# Minibinder mutations against the UPF0301 protein CML89_05690

Target, UPF0301 protein CML89_05690 from a Rhodobiaceae bacterium, possibly a single domain: MDKNITFEGSLLIASKSMPDPRFSKSVILLINFSSDGAMGIVLNRPHKINLKDVLKDMNISQISLNANIPIFNGGPVSIDKGFLLHNSEIILEDSIEINGANCFLNSSKDSLSSLCMEEINSGVNLYLGCCGWSPGQLENELKSNDWIISNADTDLIFNGNYNSIWERAIERIGFNINNLSNESGIA

Starting minibinder, 68 residues: MSEEERERLRERAREAIDELDELKRFNPNVDELSFAIGKAIAKVAVEEADDELEAQLEYIEAYLERQR

Folding the sequences together gives this model.
Amino acid sequence: MDKNITFEGSLLIASKSMPDPRFSKSVILLINFSSDGAMGIVLNRPHKINLKDVLKDMNISQISLNANIPIFNGGPVSIDKGFLLHNSEIILEDSIEINGANCFLNSSKDSLSSLCMEEINSGVNLYLGCCGWSPGQLENELKSNDWIISNADTDLIFNGNYNSIWERAIERIGFNINNLSNESGIA
Amino acid sequence: MSEEERERLRERAREAIDELDELKRFNPNVDELSFAIGKAIAKVAVEEADDELEAQLEYIEAYLERQR
Repeated sequence: MDKNITFEGSLLIASKSMPDPRFSKSVILLINFSSDGAMGIVLNRPHKINLKDVLKDMNISQISLNANIPIFNGGPVSIDKGFLLHNSEIILEDSIEINGANCFLNSSKDSLSSLCMEEINSGVNLYLGCCGWSPGQLENELKSNDWIISNADTDLIFNGNYNSIWERAIERIGFNINNLSNESGIA
Repeated sequence: MSEEERERLRERAREAIDELDELKRFNPNVDELSFAIGKAIAKVAVEEADDELEAQLEYIEAYLERQR
């Protein structure tokens, strides 16, 4: 029974034993986790498409010439759907706070266009597609040690080279382990 | 992927672009963001053909097939 304990808002960090090479060294933000399955967004796979091409076909004209929101491949499900992930410094209508992660999710076309027209390029990323797990699937992958679970960290998500997110997440786990052996009064 | 496979992928991508344009033309209620993303993916597949883009194009082609 996993309804009373949730990993929503946590990072899934691919372990070295990850059997699927598509997820080697991936880091996933878990958005939903319930008995009905799970949904997450891959944080560290840059997308090849050009933001300006997307904007042109949305009839958001050339007003957004300085728009430069980073675009990522969030996973193989619903690859034509965009998910804006942003920090608390950005205020958008209808954003949903991700359960304790201090990150906000927004899927609105109007929100994307507003950010681009105001040339807001920091503290927000666009993810195309997501990952889905059938009921029981993520639990089995966790039992197989395919993933390491960690708390979300907005610096990992917004303020770093995406090429190093996996390594920084792994390093953070090692630091936390060493920190538990620290004899400070907090421990 | 082989050179022949890349050229077939480019041809499929060009066809997908044409079909997406027709879909939007006859269905004014199409989700503009989804349409723009799908078209952008197909455009990149015309320019850069690889296994990742082929998988994404297959998703788009399945969607288009369901609209026929």

The target site combined hydrophobic residues (Ile49, Val54, Met58, Ile79, Leu128) with charged ones (Lys48, Asp57, Asp80, Lys109). The binder engaged it mainly through helices 2 and 3. All structures and binding effects described here were computed, and none was measured. Each candidate was made from the best design so far, the incumbent, and compared with it.

## The hydrophobic face of helix 2

Ala36His ranked worse than the starting design. The alanine had rested against target Val54, Asp57 and Met58. Histidine added a hydrogen bond to Asp57 but lost Val54, and binder residues Leu33, Ser34 and Ile37 also gave up contacts. The ring was probably too bulky to let the helix sit closely.

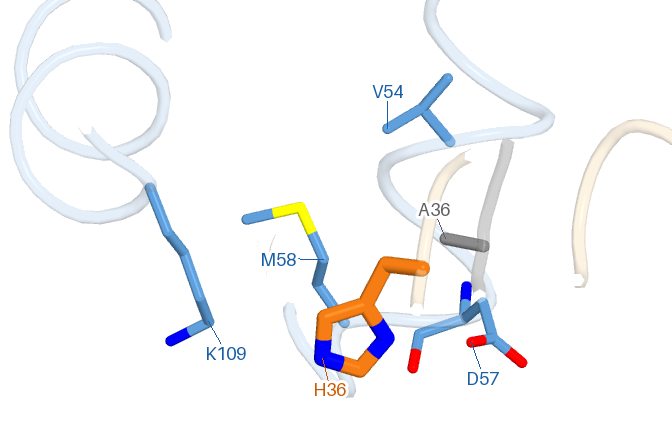
Ala36His beside target Val54, Asp57 and Met58, with the old side chain in gray, the new one in orange and target residues in blue. Here and below, any dashes link polar atoms that lie close in one sampled model; the text goes by what most predictions agree on, which may be fewer bonds.

With Leu33Ile, predicted binding was sharply reduced. Leucine had packed against target Met58 and Lys109, whereas the candidate could not be placed reliably on the target. Since the two isomers are similarly hydrophobic, shape may have mattered: isoleucine branches closer to the backbone and favors helices less.

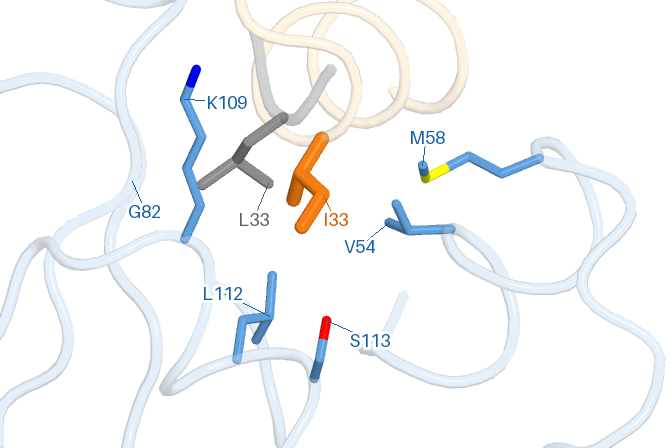
Leu33Ile with target Met58, Lys109 and Leu112.

Ile37Lys was expected to be a much weaker binder. The isoleucine had lain against target Asp80, Lys81 and Leu128, and no convincing binding mode emerged without it. A charged group was probably costly to bury beside Leu128.

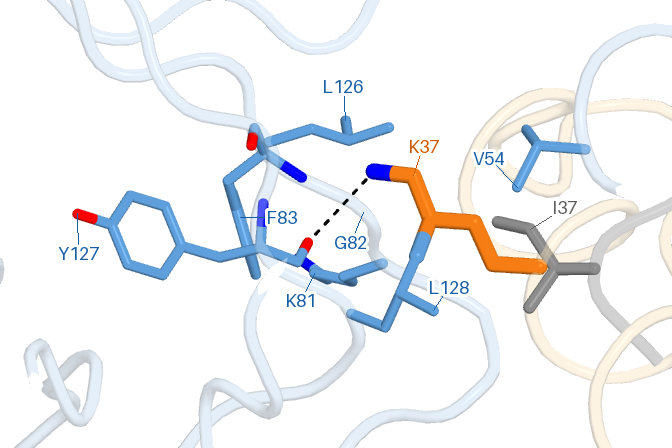
Ile37Lys with target Val54, Lys81 and Leu128.

## The flanking loops and helix 3

The predicted effect of Asp31Lys, in the loop before helix 2, was strongly negative. The aspartate had only grazed target Lys81, yet the candidate's position on the target became uncertain. So slight a contact explained little, although repulsion from target Lys81 and Lys109 was a possible cause.

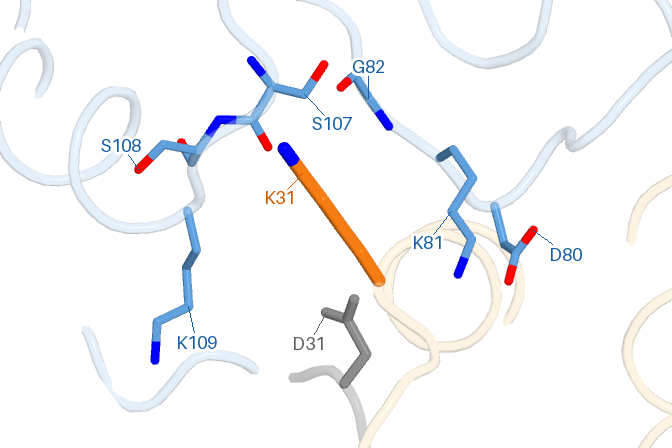
Asp31Lys, laid onto the earlier design's pose, near target Asp80, Lys81 and Lys109.

Glu48Asp, in the loop after helix 2, ranked far worse. The glutamate had formed a salt bridge with target Lys48, and the candidate yielded no dependable complex. Aspartate keeps the charge but is one methylene shorter, so it may have lacked the reach for that bridge.

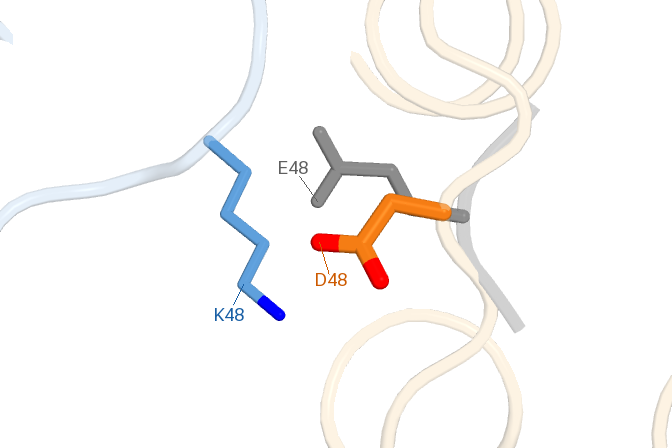
Glu48Asp, laid onto the earlier design's pose, beside target Lys48.

Gln56Trp, on helix 3, was expected to reduce affinity greatly. Tryptophan kept the glutamine's packing against target Ile79 and also reached target His47. Elsewhere, binder Glu32 gained packing against target Lys109, while binder Ser34 lost packing and a hydrogen bond with target Asp80. The large ring may have disturbed the fit, but these changes did not fully account for the size of the drop.

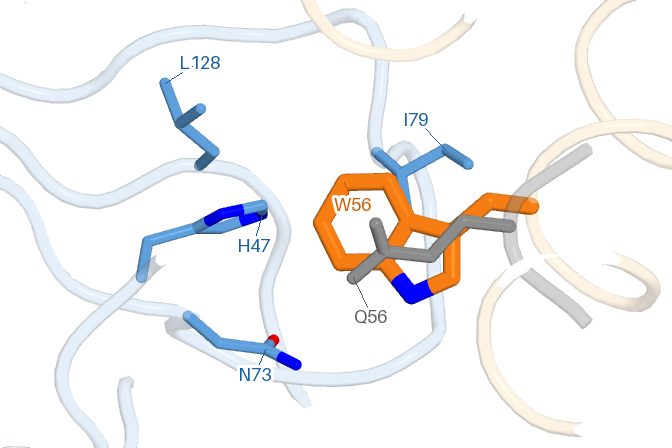
Gln56Trp with target His47, Asn73 and Ile79.

Glu52Asp left predicted binding essentially unchanged. The glutamate's hydrogen bond to target Asn73 disappeared, and the aspartate merely brushed target Lys48. The binder shifted, bringing its Asp31 against target Lys81 and Gly82 while its Leu33, Ser34 and Ala36 lost contacts. Gains and losses apparently balanced, and the mutation was not kept.

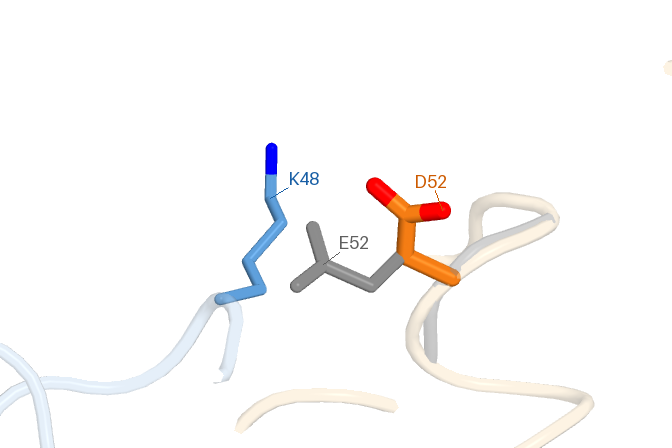
Glu52Asp near target Lys48, with the old binder laid onto the new pose.

## The edges near target Lys109 and Asp80

For Glu32Trp, the predicted effect was negative. A salt bridge with target Lys109 was exchanged for packing against target Asn59, and neighboring binder Leu33 also lost touch with Lys109. An aromatic ring on a polar loop residue was probably a poor substitute for the charge pair.

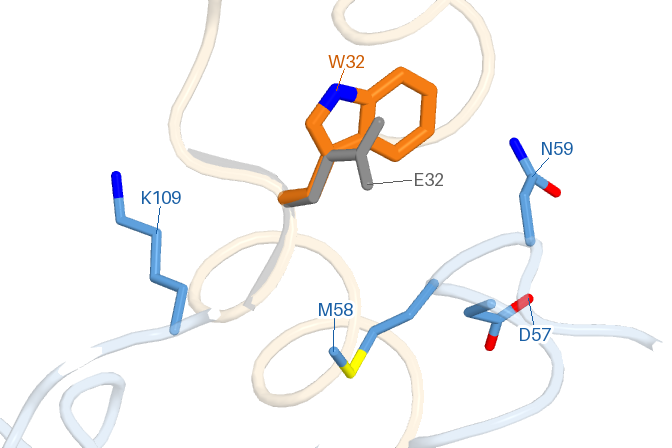
Glu32Trp with target Met58, Asn59 and Lys109.

Tyr63Lys was expected to enhance affinity and became the incumbent. The tyrosine, on helix 3, had made no stable contact with the target, whereas lysine formed a salt bridge with target Asp80. Matching this acid from an otherwise unused position probably outweighed the loss of packing between binder Ile37 and target Lys81.

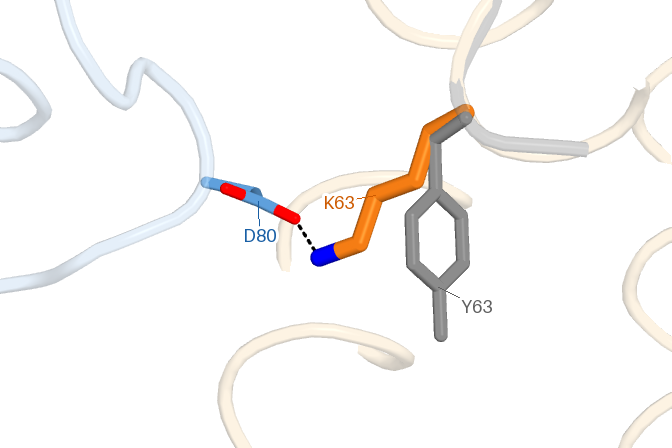
Tyr63Lys beside target Asp80.

## The core and its neighbors

Ala36Leu ranked far worse than the Lys63 incumbent. Where alanine had touched target Val54 and Asp57, leucine reached target Met58 and Leu112, and the binder moved. Binder Phe35 and Ile37 found new packing, but Lys24 lost its hydrogen bond to the backbone of target Asp57, Glu32 its bridge to target Lys109, and Leu33 its contact with target Met58. Together with the histidine result, this suggested little room for either polar or hydrophobic bulk.

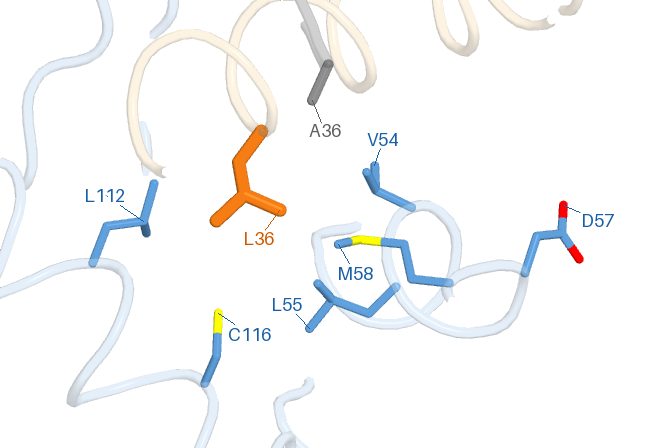
Ala36Leu with target Val54, Asp57, Met58 and Leu112.

Predicted binding was greatly reduced for Glu32Asn/Ser34Arg/Gln56Lys. The original residues had supplied, respectively, a salt bridge to target Lys109, hydrogen bonding to target Asp80 and packing against target Ile79. The candidate had no well-defined placement, and the loss could not be assigned to any one mutation.

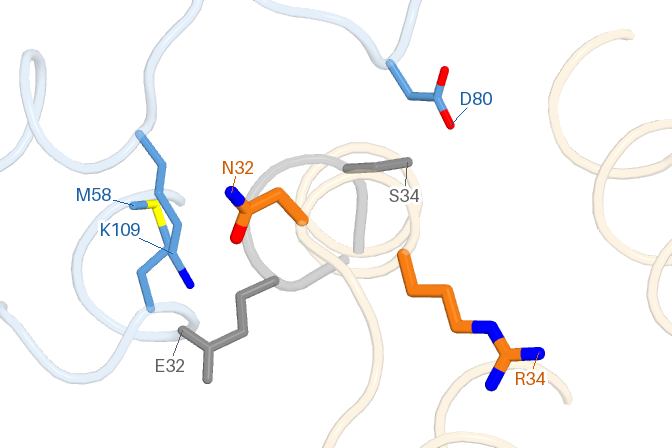
Glu32Asn and Ser34Arg, laid onto the earlier design's pose, with target Met58, Asp80 and Lys109.

Leu33Phe/Ser34Lys/Ile37Gln was likewise expected to be a far weaker binder, and its docking was unreliable. It enlarged the residue against target Met58, replaced the serine bonded to target Asp80 and put an amide beside target Leu128. Crowding and lost hydrophobic packing were both plausible, but the individual effects were not separable.

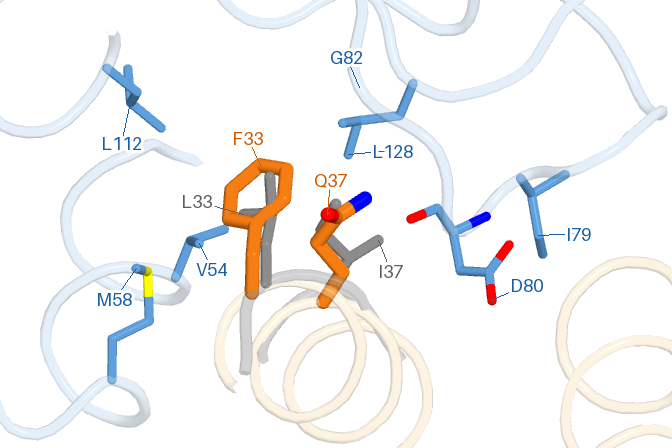
Leu33Phe and Ile37Gln with target Met58, Asp80 and Leu128.

## The C-terminal half of helix 2 and its loop

Val44Lys improved predicted binding and was carried forward with Lys63. Like valine, lysine packed against target Lys48 and Ile49, presumably through its aliphatic stem. Binder Ala36, Ala40 and Leu53 gained packing against target Met58, Asp53 and Lys48, respectively, while binder Lys24 and Tyr59 lost contacts. Lys44 formed no salt bridge, so the benefit may have come from a better-seated helix.

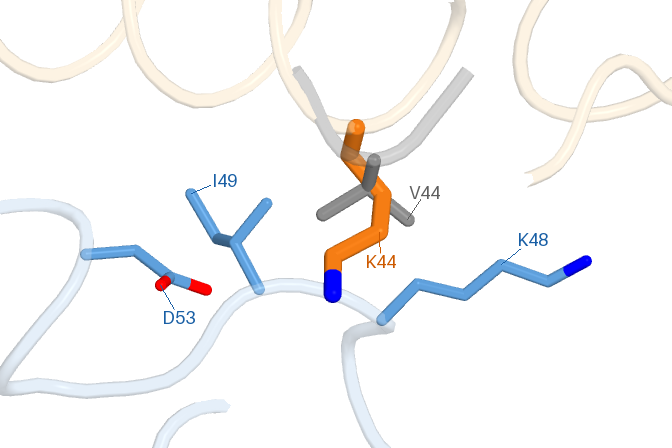
Val44Lys with target Lys48, Ile49 and Asp53.

Val30Ile/Lys39Arg/Lys43Glu ranked better and replaced the incumbent. Position 30 had no persistent target contact before or after. Both lysines had paired with target Asp57; Arg39 kept that bridge, while Glu43 paired with target Lys56 instead. Each also lay near a like charge, Arg39 by Lys56 and Glu43 by Asp57. Binder Ser34 regained a hydrogen bond to the backbone of target Asp80. Engaging both target charges may have helped, although no mutation was tested alone.

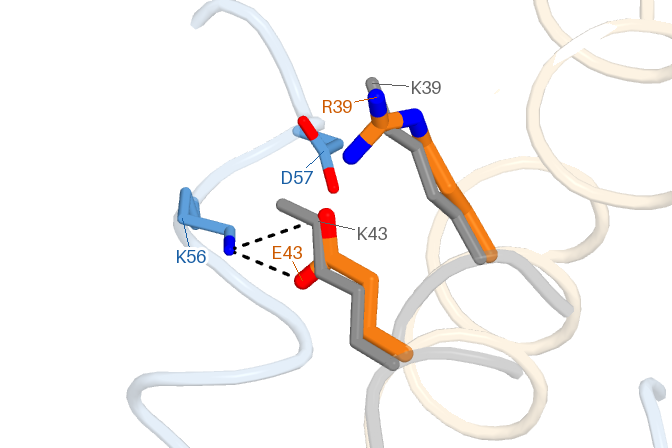
Lys39Arg and Lys43Glu opposite target Lys56 and Asp57.

When Glu48Asp was applied to this incumbent, predicted binding was about the same, and glutamate was retained. Either side chain made only marginal contact with target Lys48. The contrast with the earlier result suggested that length mattered only while position 48 supplied a salt bridge.

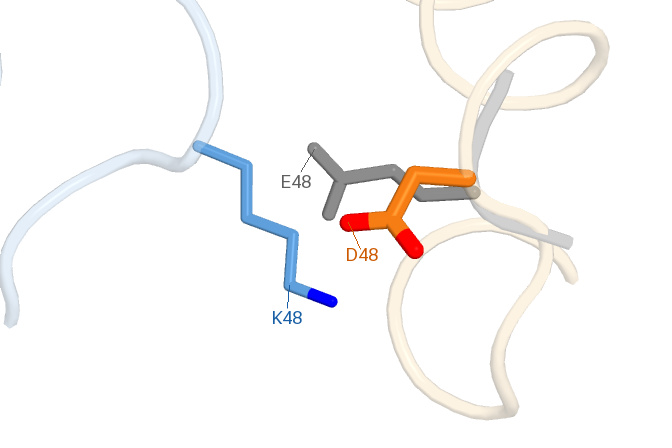
Glu48Asp near target Lys48.

## The final interface

The best design carried Val30Ile/Lys39Arg/Lys43Glu/Val44Lys/Tyr63Lys. It ranked far better than the start, and its interface was predicted with confidence.

Final minibinder: MSEEERERLRERAREAIDELDELKRFNPNIDELSFAIGRAIAEKAVEEADDELEAQLEYIEAKLERQR

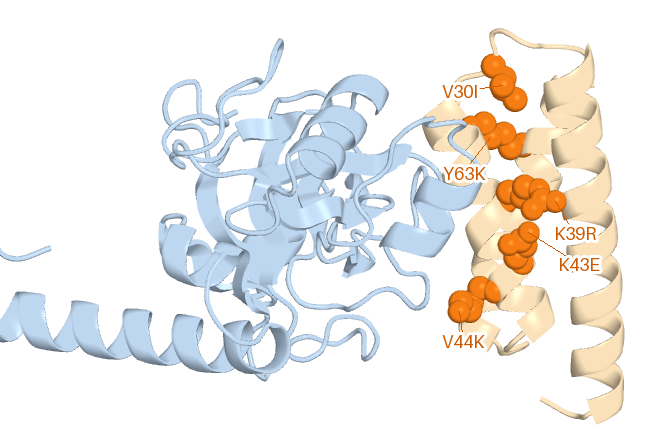
The final complex, with the target in pale blue, the binder in pale orange and side chains that differ from the start as orange spheres.

The predictions favored a close-fitting core on binder helix 2: leucine at 33 against target Met58, a small alanine at 36 against target Val54 and Asp57, and hydrophobic isoleucine at 37 against target Leu128. Binder Ser34 hydrogen-bonded to target Asp80, and binder Ile41, Gln56, Tyr59 and Ile60 covered target Ile79, although most of these were not varied alone.

Around that core, the predictions favored complementary charges: binder Glu32 for target Lys109, Lys63 for target Asp80 and, as part of a combined change, Arg39 and Glu43 for target Asp57 and Lys56. Lysine was preferred to valine at binder position 44. The changes to avoid, as modelled, were added bulk at binder position 36, isoleucine at 33, lysine at 31 or 37, tryptophan at 32 or 56, and shortening Glu48 where it bridged to target Lys48.